**Researcher:** The target is the molybdopterin synthase sulfur carrier subunit from Basidiomycota.

Target sequence: MSNGTPSVRVLYFASARTTIGHSSETISLPTTPFPLASLITLIANKYSSRGAEAVLRTCRWSVDNTLIEIDELIEWTLHGREEVAAIPPVSGG

Starting nanobody, numbered sequentially along the chain: QLQLVESGGGLVQAGGSMRLSCAASRNVEFLTMGWHRQAPGKQRELVARILGDSTDYADSVKGRFTISRDNTKNTVYLQMNSLKVEDTAVYYCAADIIGVDVHYWGQGTQVTVSS

Modelled complex:
Amino acid sequence: MSNGTPSVRVLYFASARTTIGHSSETISLPTTPFPLASLITLIANKYSSRGAEAVLRTCRWSVDNTLIEIDELIEWTLHGREEVAAIPPVSGG
Amino acid sequence: QLQLVESGGGLVQAGGSMRLSCAASRNVEFLTMGWHRQAPGKQRELVARILGDSTDYADSVKGRFTISRDNTKNTVYLQMNSLKVEDTAVYYCAADIIGVDVHYWGQGTQVTVSS
């Protein structure tokens, strides 16, 4: 296996974990720099048979513990080795 | 920043064909792209959507319209065949960003289908 392929670790919490069926995974980046919005789109497509798009649309997202504002999703870029978290809203909040 | 510019609209006779283009200011290969339209007095509606290799179409255009993309040109296309008067509308290119409604819209291109 090639050691040059950039990838990120994605963590899924709460309803995102439940819908996707596991708590984390490593995802290879097709290009670098790679927009966070594009990663979210890849995840939604990967789990489309589970209806993942609906839960992912409710999530906030962090990259290396930095919460990313919704209007920054297309501008924020990934280069490999980041930790990305999908954080669904807290019910009743 | 993402800018979308539509082109290719105009006047066409019923039964005719037309291809719309949407030039994006950056790579859109890994985003959900779509075409929407708005006829006079009606709400804007999704016409076609493309995500990776998956396409999805409004029932009213299935079999007549084809969405495609050329990622080397950052361009999304809508091939419209067998056009009907009811296809008359302003057509908008859109990028659908997960977590919000469609955020990035083009300015639109008018398609007028005459009988």
């Amino acid at each position: 296996m090639s050691n040059g392929t950039p990838s990120v670790r994605v963590l899924y919490f709460a309803s995102a974990r439940t819908t996707i069926g596991h708590s984390s995974e490593t995802i290879s980046l097709p290009t670098t720099p790679f927009p966070l919005a594009s990663l979210i789109t890849l995840i939604a497509n990967k789990y489309s048979s589970r209806g993942a798009e609906a839960v992912l649309r409710t999530c906030r997202w962090s990259v290396d513990n930095t919460l990313i504002e919704i209007d920054e999703l297309i501008e924020w870029t990934l280069h490999g080795r980041e930790e990305v978290a999908a954080i669904p809203p807290v019910s009743g909040g | 920043q993402l800018q979308l510019v539509e082109s290719g609209g105009g006047l066409v006779q019923a039964g005719g064909s037309m291809r719309l283009s949407c030039a994006a200011s950056r790579n859109v290969e890994f985003l959900t792209m779509g075409w929407h339209r708005q006829a006079p007095g009606k709400q804007r509606e999704l016409v076609a959507r493309i995500l990776g290799d998956s396409t999805d179409y409004a029932d009213s255009v299935k079999g007549r319209f084809t969405i495609s993309r050329d990622n080397t040109k950052n361009t999304v296309y809508l091939q419209m065949n067998s056009l009907k008067v009811e296809d008359t509308a302003v057509y908008y290119c859109a990028a659908d960003i997960i977590g919000v409604d469609v955020h990035y819209w083009g300015q639109g291109t008018q398609v007028t289908v005459s009988s």

**Modeller:** All structures and binding effects here are computed rather than measured.

**Researcher:** What does Gly52→Leu do in the nanobody's CDR2? The glycine has no steady contact with the target.

**Modeller:** It is predicted to improve binding greatly, and this design becomes the current lead. The leucine only grazes target Leu42. It may bury some nonpolar surface, but so light a contact hardly explains the size of the gain.

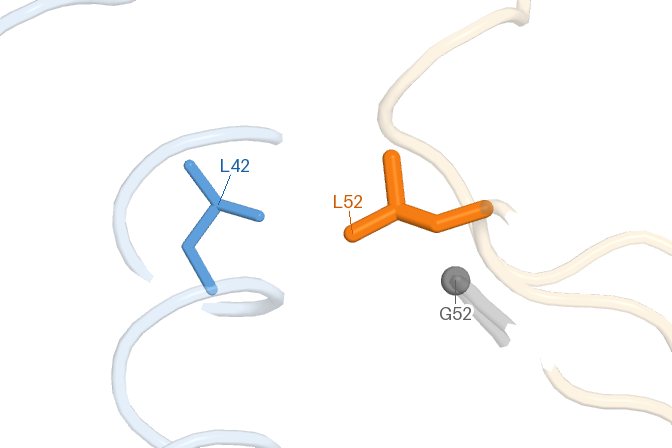
Gly52→Leu beside target Leu42, with the old residue gray, the new one orange and the target's residues blue. Each close-up shows one of several predicted models, with close polar atoms joined by dashes; a bond that most other predictions lack is treated as absent in the text.

**Researcher:** In CDR3, Ile98 rests against target Ile40, Glu53, Leu56 and Arg57. What about Ile98→Gln?

**Modeller:** That mutation is predicted to impair binding severely. No reliable pose emerges, so I can only infer that glutamine's polar amide finds nothing to replace isoleucine's packing.

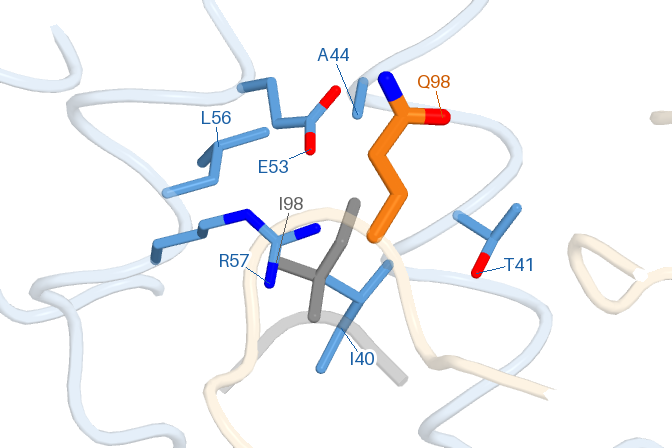
Ile98→Gln laid onto the earlier design's pose, near target Ile40, Glu53, Leu56 and Arg57.

**Researcher:** And Leu51→Ala, where the CDR2 leucine lies against target Thr41 and Asn45?

**Modeller:** Alanine is predicted to impair binding, so leucine stays. Only a faint contact with target Asn45 remains, suggesting that a methyl group is too small to cover this stretch of helix.

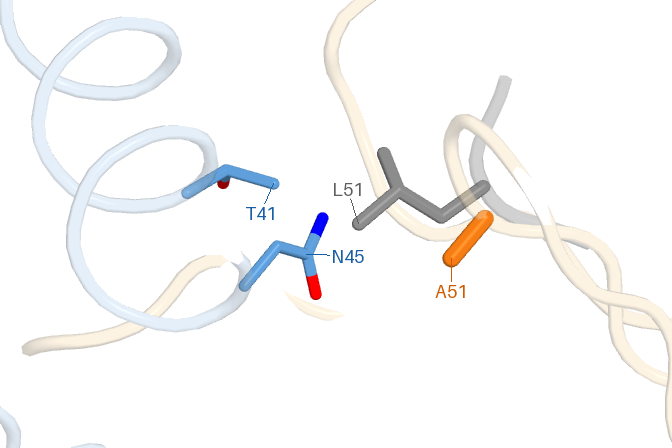
Leu51→Ala with target Thr41 and Asn45.

**Researcher:** How does Phe30→Tyr + Val102→Gly fare? In CDR1, Phe30 meets target Pro30, Phe34 and Leu42, and its backbone hydrogen-bonds to Ser38. Val102 in CDR3 has no stable target contact.

**Modeller:** Together they are predicted to improve binding, and both join the current lead. Tyrosine keeps phenylalanine's contacts, while glycine makes no steady ones. The contacts don't explain the gain, and neither mutation can take the credit alone.

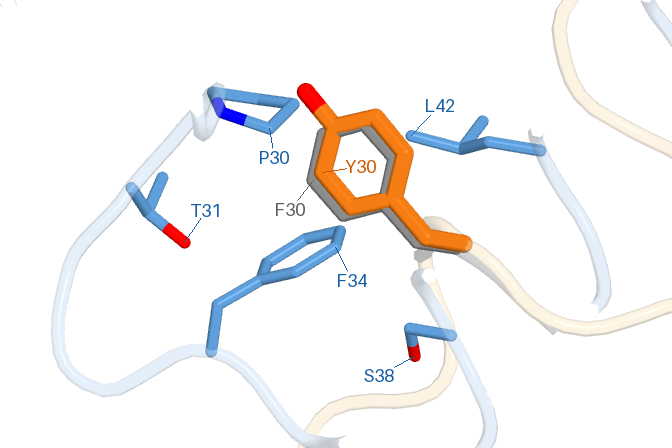
Phe30→Tyr among target Pro30, Phe34, Ser38 and Leu42.

**Researcher:** What happens with Ile98→Asn, replacing the isoleucine that touches target Ile40, Glu53, Leu56 and Arg57?

**Modeller:** Binding is predicted to stay about the same, and the current lead keeps isoleucine. Asparagine hydrogen-bonds to target Trp61 and touches Leu73. Nearby, binder Ile97 gains contact with target Leu73, binder His103 with target Ile70, and the binder's Gly99 backbone with target Arg57. This rearrangement may offset losing both the old packing and binder Asp96's salt bridge to that arginine.

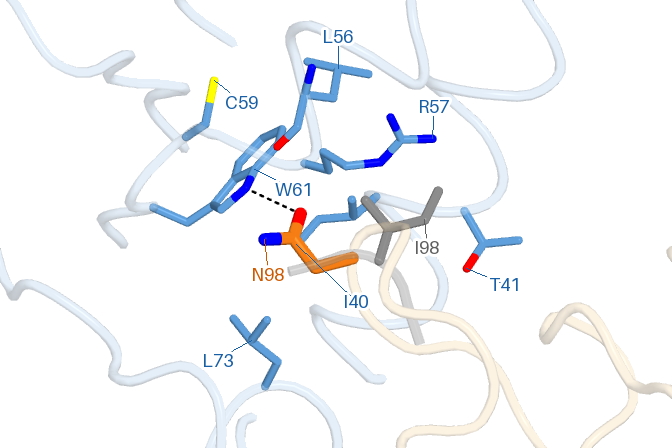
Ile98→Asn with target Ile40, Arg57, Trp61 and Leu73.

**Researcher:** Thr32 in CDR1 just brushes target Thr41. What does Thr32→Pro do?

**Modeller:** Proline is predicted to improve binding and is carried forward. It sits more firmly against target Thr41. Binder Tyr30 adds packing against target Ser38 and a backbone hydrogen bond to Thr41, while binder Arg49 forms a salt bridge with target Glu53. Proline's restricted backbone may hold CDR1 in a shape that suits the helix.

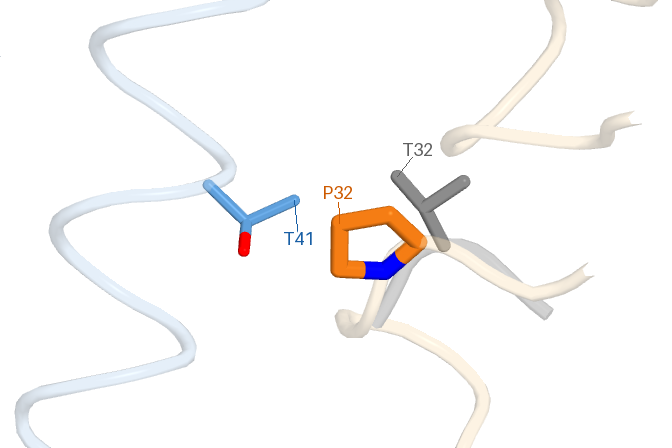
Thr32→Pro beside target Thr41.

**Researcher:** Its neighbour Leu31 leans on target Ala37. How about Leu31→Glu?

**Modeller:** This one is predicted to impair binding sharply. Glutamate still touches target Ala37 and hydrogen-bonds to Ser38 and Thr41, and CDR3 gains some packing. However, binder Tyr30 loses its backbone hydrogen bonds and binder Arg49 its salt bridge. The new bonds probably cannot repay those losses and the cost of stripping water from a charged group.

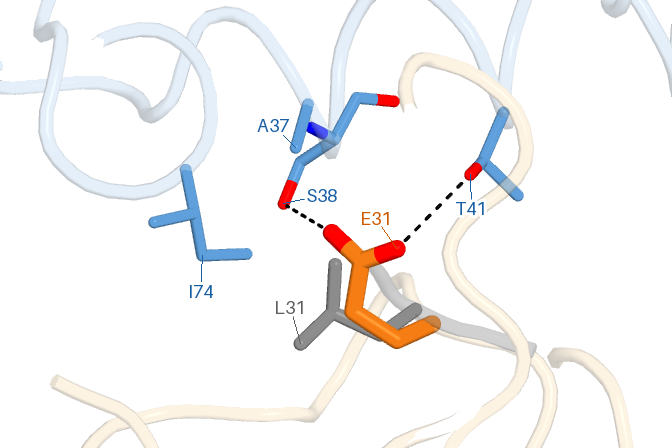
Leu31→Glu with target Ala37, Ser38 and Thr41.

**Researcher:** Take Tyr30→Ile + Ile98→Pro. The tyrosine covers target Pro30, Phe34, Ser38 and Leu42, and the isoleucine meets target Ile40, Glu53, Leu56 and Arg57.

**Modeller:** The pair is predicted to impair binding heavily, and neither mutation is kept. The design has no dependable pose. Removing the aromatic ring or constraining CDR3 with proline could be responsible, but their effects can't be separated.

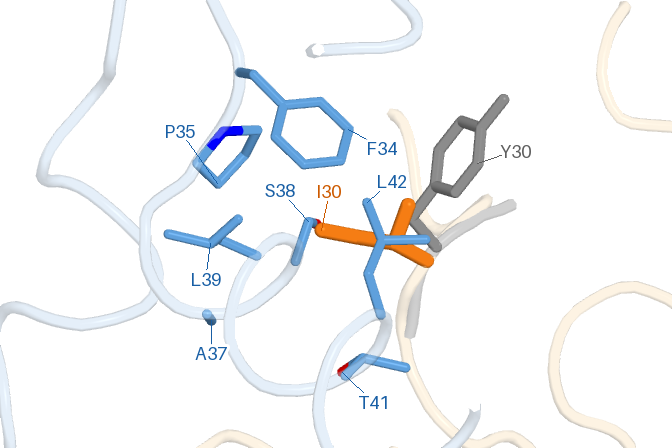
Tyr30→Ile laid onto the earlier design's pose, near target Phe34, Ser38 and Leu42.

**Researcher:** Arg49 in CDR2 pairs with target Glu53, close to the like charge of target Arg57. What comes of Arg49→Lys?

**Modeller:** Lysine is predicted to impair binding. It keeps the positive charge but holds no steady target contact, so the salt bridge seems to need arginine's longer reach or broad guanidinium group.

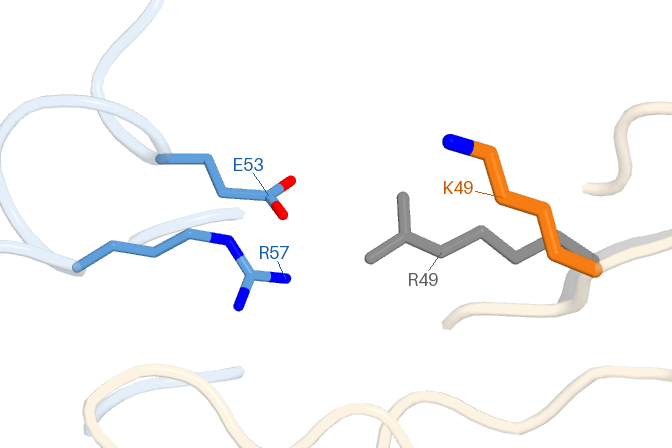
Arg49→Lys with target Glu53 and Arg57.

**Researcher:** And Ile98→Thr, at the patch formed by target Ile40, Glu53, Leu56 and Arg57?

**Modeller:** It is predicted to impair binding greatly. Threonine touches target Ile40, Ala44 and Leu56 and hydrogen-bonds to Glu53, but binder Tyr30 loses packing against target Ser38 and Leu42 and its bond to Thr41. A smaller, polar residue in this patch may seat the nanobody differently, at CDR1's expense.

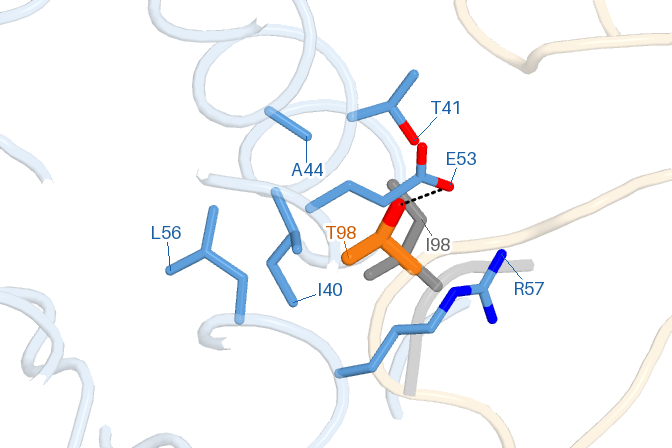
Ile98→Thr among target Ile40, Ala44, Glu53 and Leu56.

**Researcher:** Val100 in CDR3 lightly touches target Arg57, Ile70 and Leu73. What about Val100→Ala?

**Modeller:** The mutation is predicted to improve binding, so it enters the current lead. Alanine settles against target Ile70, binder Asp101 gains packing and a salt bridge with target Arg57, and binder Tyr104 reaches target Ile74. The smaller side chain may let the loop fit more closely.

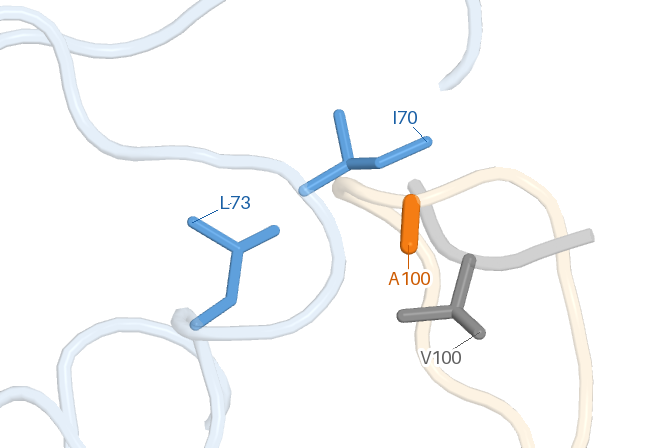
Val100→Ala beside target Ile70 and Leu73.

**Researcher:** How does Leu51→Val compare, given leucine's contacts with target Thr41 and Asn45?

**Modeller:** Predicted binding is essentially unchanged, and leucine is retained. Valine only skims those two residues, but its branched nonpolar side chain may give enough cover where alanine does not.

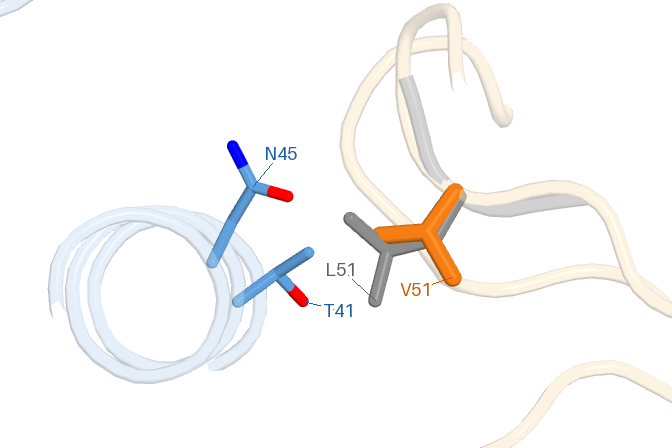
Leu51→Val with target Thr41 and Asn45.

**Researcher:** What does Leu31→Asn do at the contact with target Ala37?

**Modeller:** Asparagine is predicted to impair binding strongly. It hydrogen-bonds to target Ser38, while binder Tyr30 loses its backbone bonds to target Ser38 and Thr41. Binder Arg26 gains packing against target Glu75 but loses its hydrogen bond to Ile74. As with glutamate, a polar group here seems to unsettle CDR1.

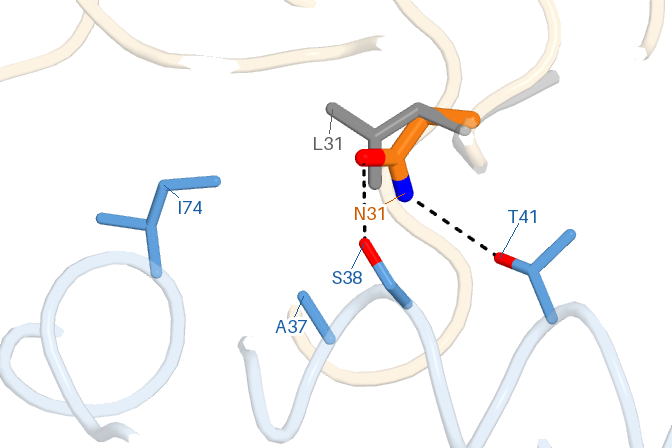
Leu31→Asn near target Ala37, Ser38 and Thr41.

**Researcher:** And Leu31→Arg, replacing that same leucine against target Ala37?

**Modeller:** That is also predicted to impair binding severely. Arginine finds no steady partner, the pose shifts, and binder Leu2 and Arg26 lose hold of target Ile74. A long, charged side chain probably can't be accommodated where leucine fits.

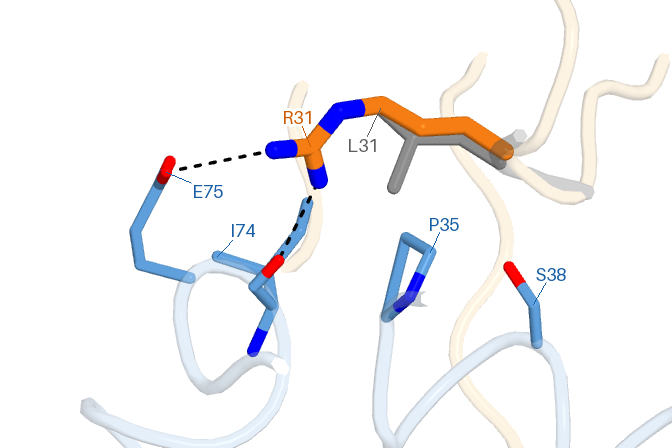
Leu31→Arg with the old binder laid onto the new pose, near target Pro35, Ser38, Ile74 and Glu75.

**Researcher:** Arg26 in CDR1 lies against target Ile74, hydrogen-bonds to its backbone and forms a salt bridge with Glu75. What follows from Arg26→Val?

**Modeller:** Valine is predicted to impair binding by a wide margin. It scarcely reaches target Ile74, and although binder Leu31 picks up that contact, binder Asp101 loses its packing against target Arg57. The likely cause is that valine supplies neither arginine's charge nor its side-chain hydrogen bonding.

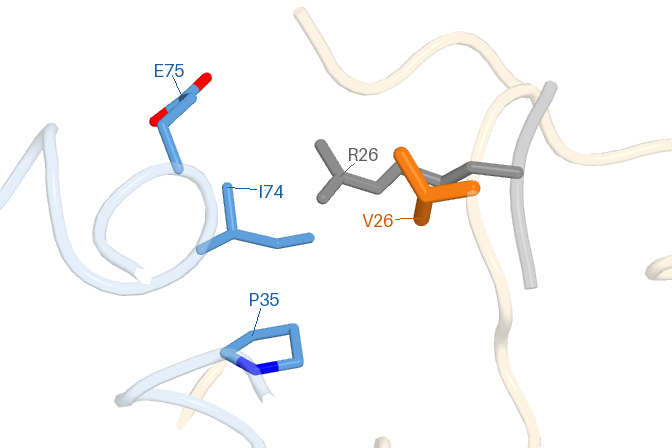
Arg26→Val with target Pro35, Ile74 and Glu75.

**Researcher:** Consider Gly99→Val in CDR3. The glycine makes glancing contact with target Ile40, Leu56, Cys59, Trp61 and Leu73.

**Modeller:** It is predicted to leave binding much as it is, so glycine stays. Valine nestles against target Ile40, Ile70 and Leu73, and the backbones of binder Ile98 and Ala100 gain hydrogen bonds to target Arg57. Binder Ile98 and Asp101 lose packing against target Glu53 and Arg57, respectively, so gains and losses may cancel.

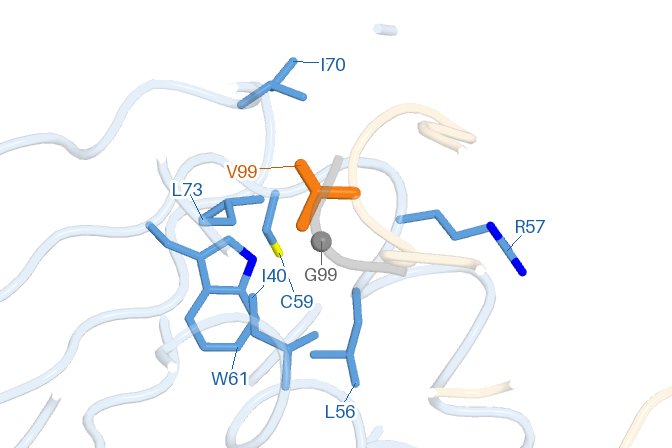
Gly99→Val among target Ile40, Arg57, Ile70 and Leu73.

**Researcher:** What about Arg49→Tyr, at the arginine that pairs with target Glu53?

**Modeller:** The swap is predicted to impair binding. Tyrosine makes no lasting contact, binder Tyr30 loses its bond to target Thr41, and binder Ile98 parts from target Leu56. As with lysine, the missing salt bridge is a plausible cause.

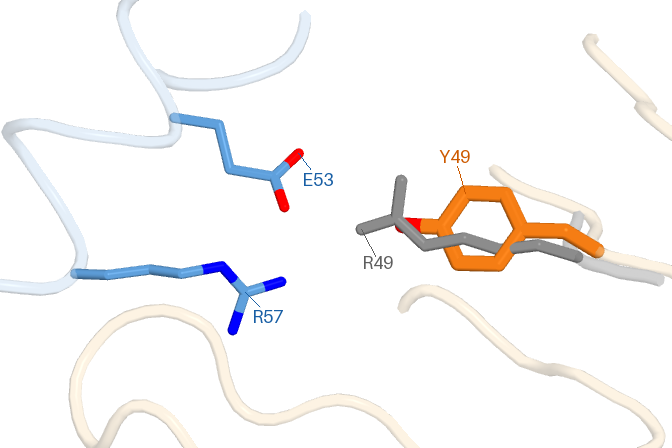
Arg49→Tyr near target Glu53 and Arg57.

**Researcher:** Asp96 in CDR3 forms a salt bridge with target Arg57 but sits near the negative target Glu53. How does Asp96→Ser fare?

**Modeller:** Serine is predicted to impair binding greatly. It still hydrogen-bonds to target Arg57, but carries no charge. The salt bridge appears to be worth much more than any relief from repulsion.

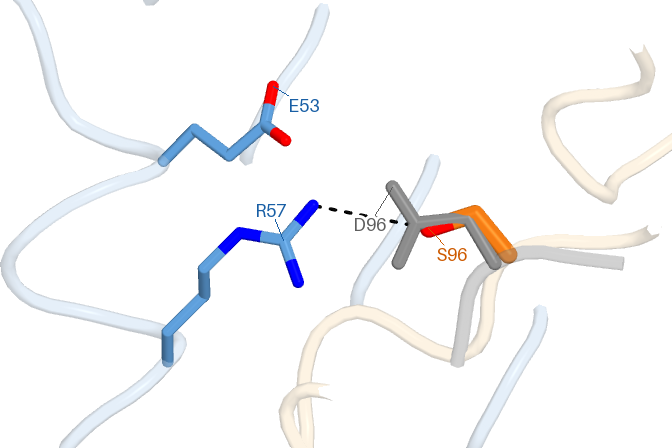
Asp96→Ser with target Glu53 and Arg57.

**Researcher:** And Ile98→Arg, where isoleucine sits against target Ile40, Glu53, Leu56 and Arg57?

**Modeller:** It is predicted to impair binding sharply. Arginine forms a salt bridge with target Glu53, hydrogen-bonds to Asn45 and contacts Thr41 and Ala44, but the pose shifts. Binder Tyr30 and Leu31 find new contacts, while binder Leu2 and Arg26 let go of target Ile74. Making room for arginine seems to cost more than its new bonds return.

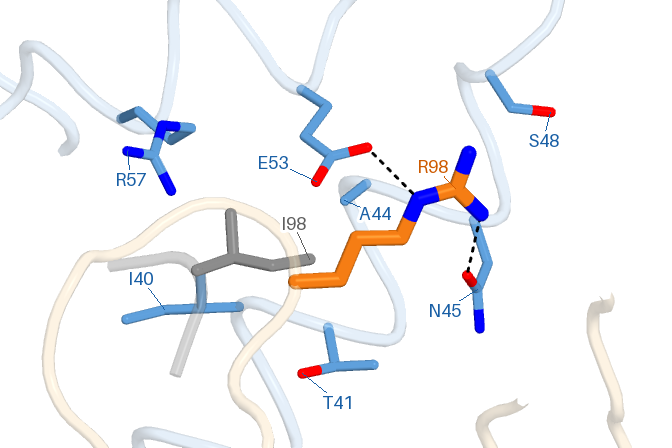
Ile98→Arg among target Thr41, Ala44, Asn45 and Glu53.

**Researcher:** Which design ranks best overall?

**Modeller:** The one carrying Phe30→Tyr + Thr32→Pro + Gly52→Leu + Val100→Ala + Val102→Gly. Together these are predicted to improve binding greatly over the start, with a confidently modelled interface.

Its sequence: QLQLVESGGGLVQAGGSMRLSCAASRNVEYLPMGWHRQAPGKQRELVARILLDSTDYADSVKGRFTISRDNTKNTVYLQMNSLKVEDTAVYYCAADIIGADGHYWGQGTQVTVSS

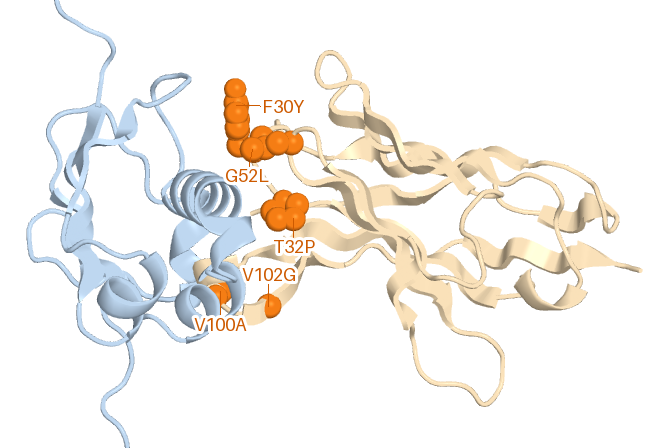
The whole final complex, with the target pale blue, the binder pale orange and side chains that differ from the start as orange spheres.

**Researcher:** What does this target want from a binder?

**Modeller:** The predictions favor nonpolar cover along the target helix from Ala37 to Asn45. On the nanobody, that means an aromatic ring at 30, leucine at 31, proline at 32, leucine or valine at 51, and leucine at 52. In CDR3 they favor isoleucine at 98, against target Ile40 and Leu56, and a small alanine at 100, against target Ile70.

They also favor specific charge pairs: binder Arg26 with target Glu75, binder Arg49 with target Glu53, and binder Asp96 and Asp101 with target Arg57.

On the binder, they argue against polar or charged residues at 31, alanine at 51, and giving up the salt bridges at 26, 49 or 96. At 98, glutamine, threonine and arginine fare badly, while asparagine only breaks even. New polar bonds bring no predicted benefit when they come with a loss of CDR1's grip on the target helix or on target Ile74.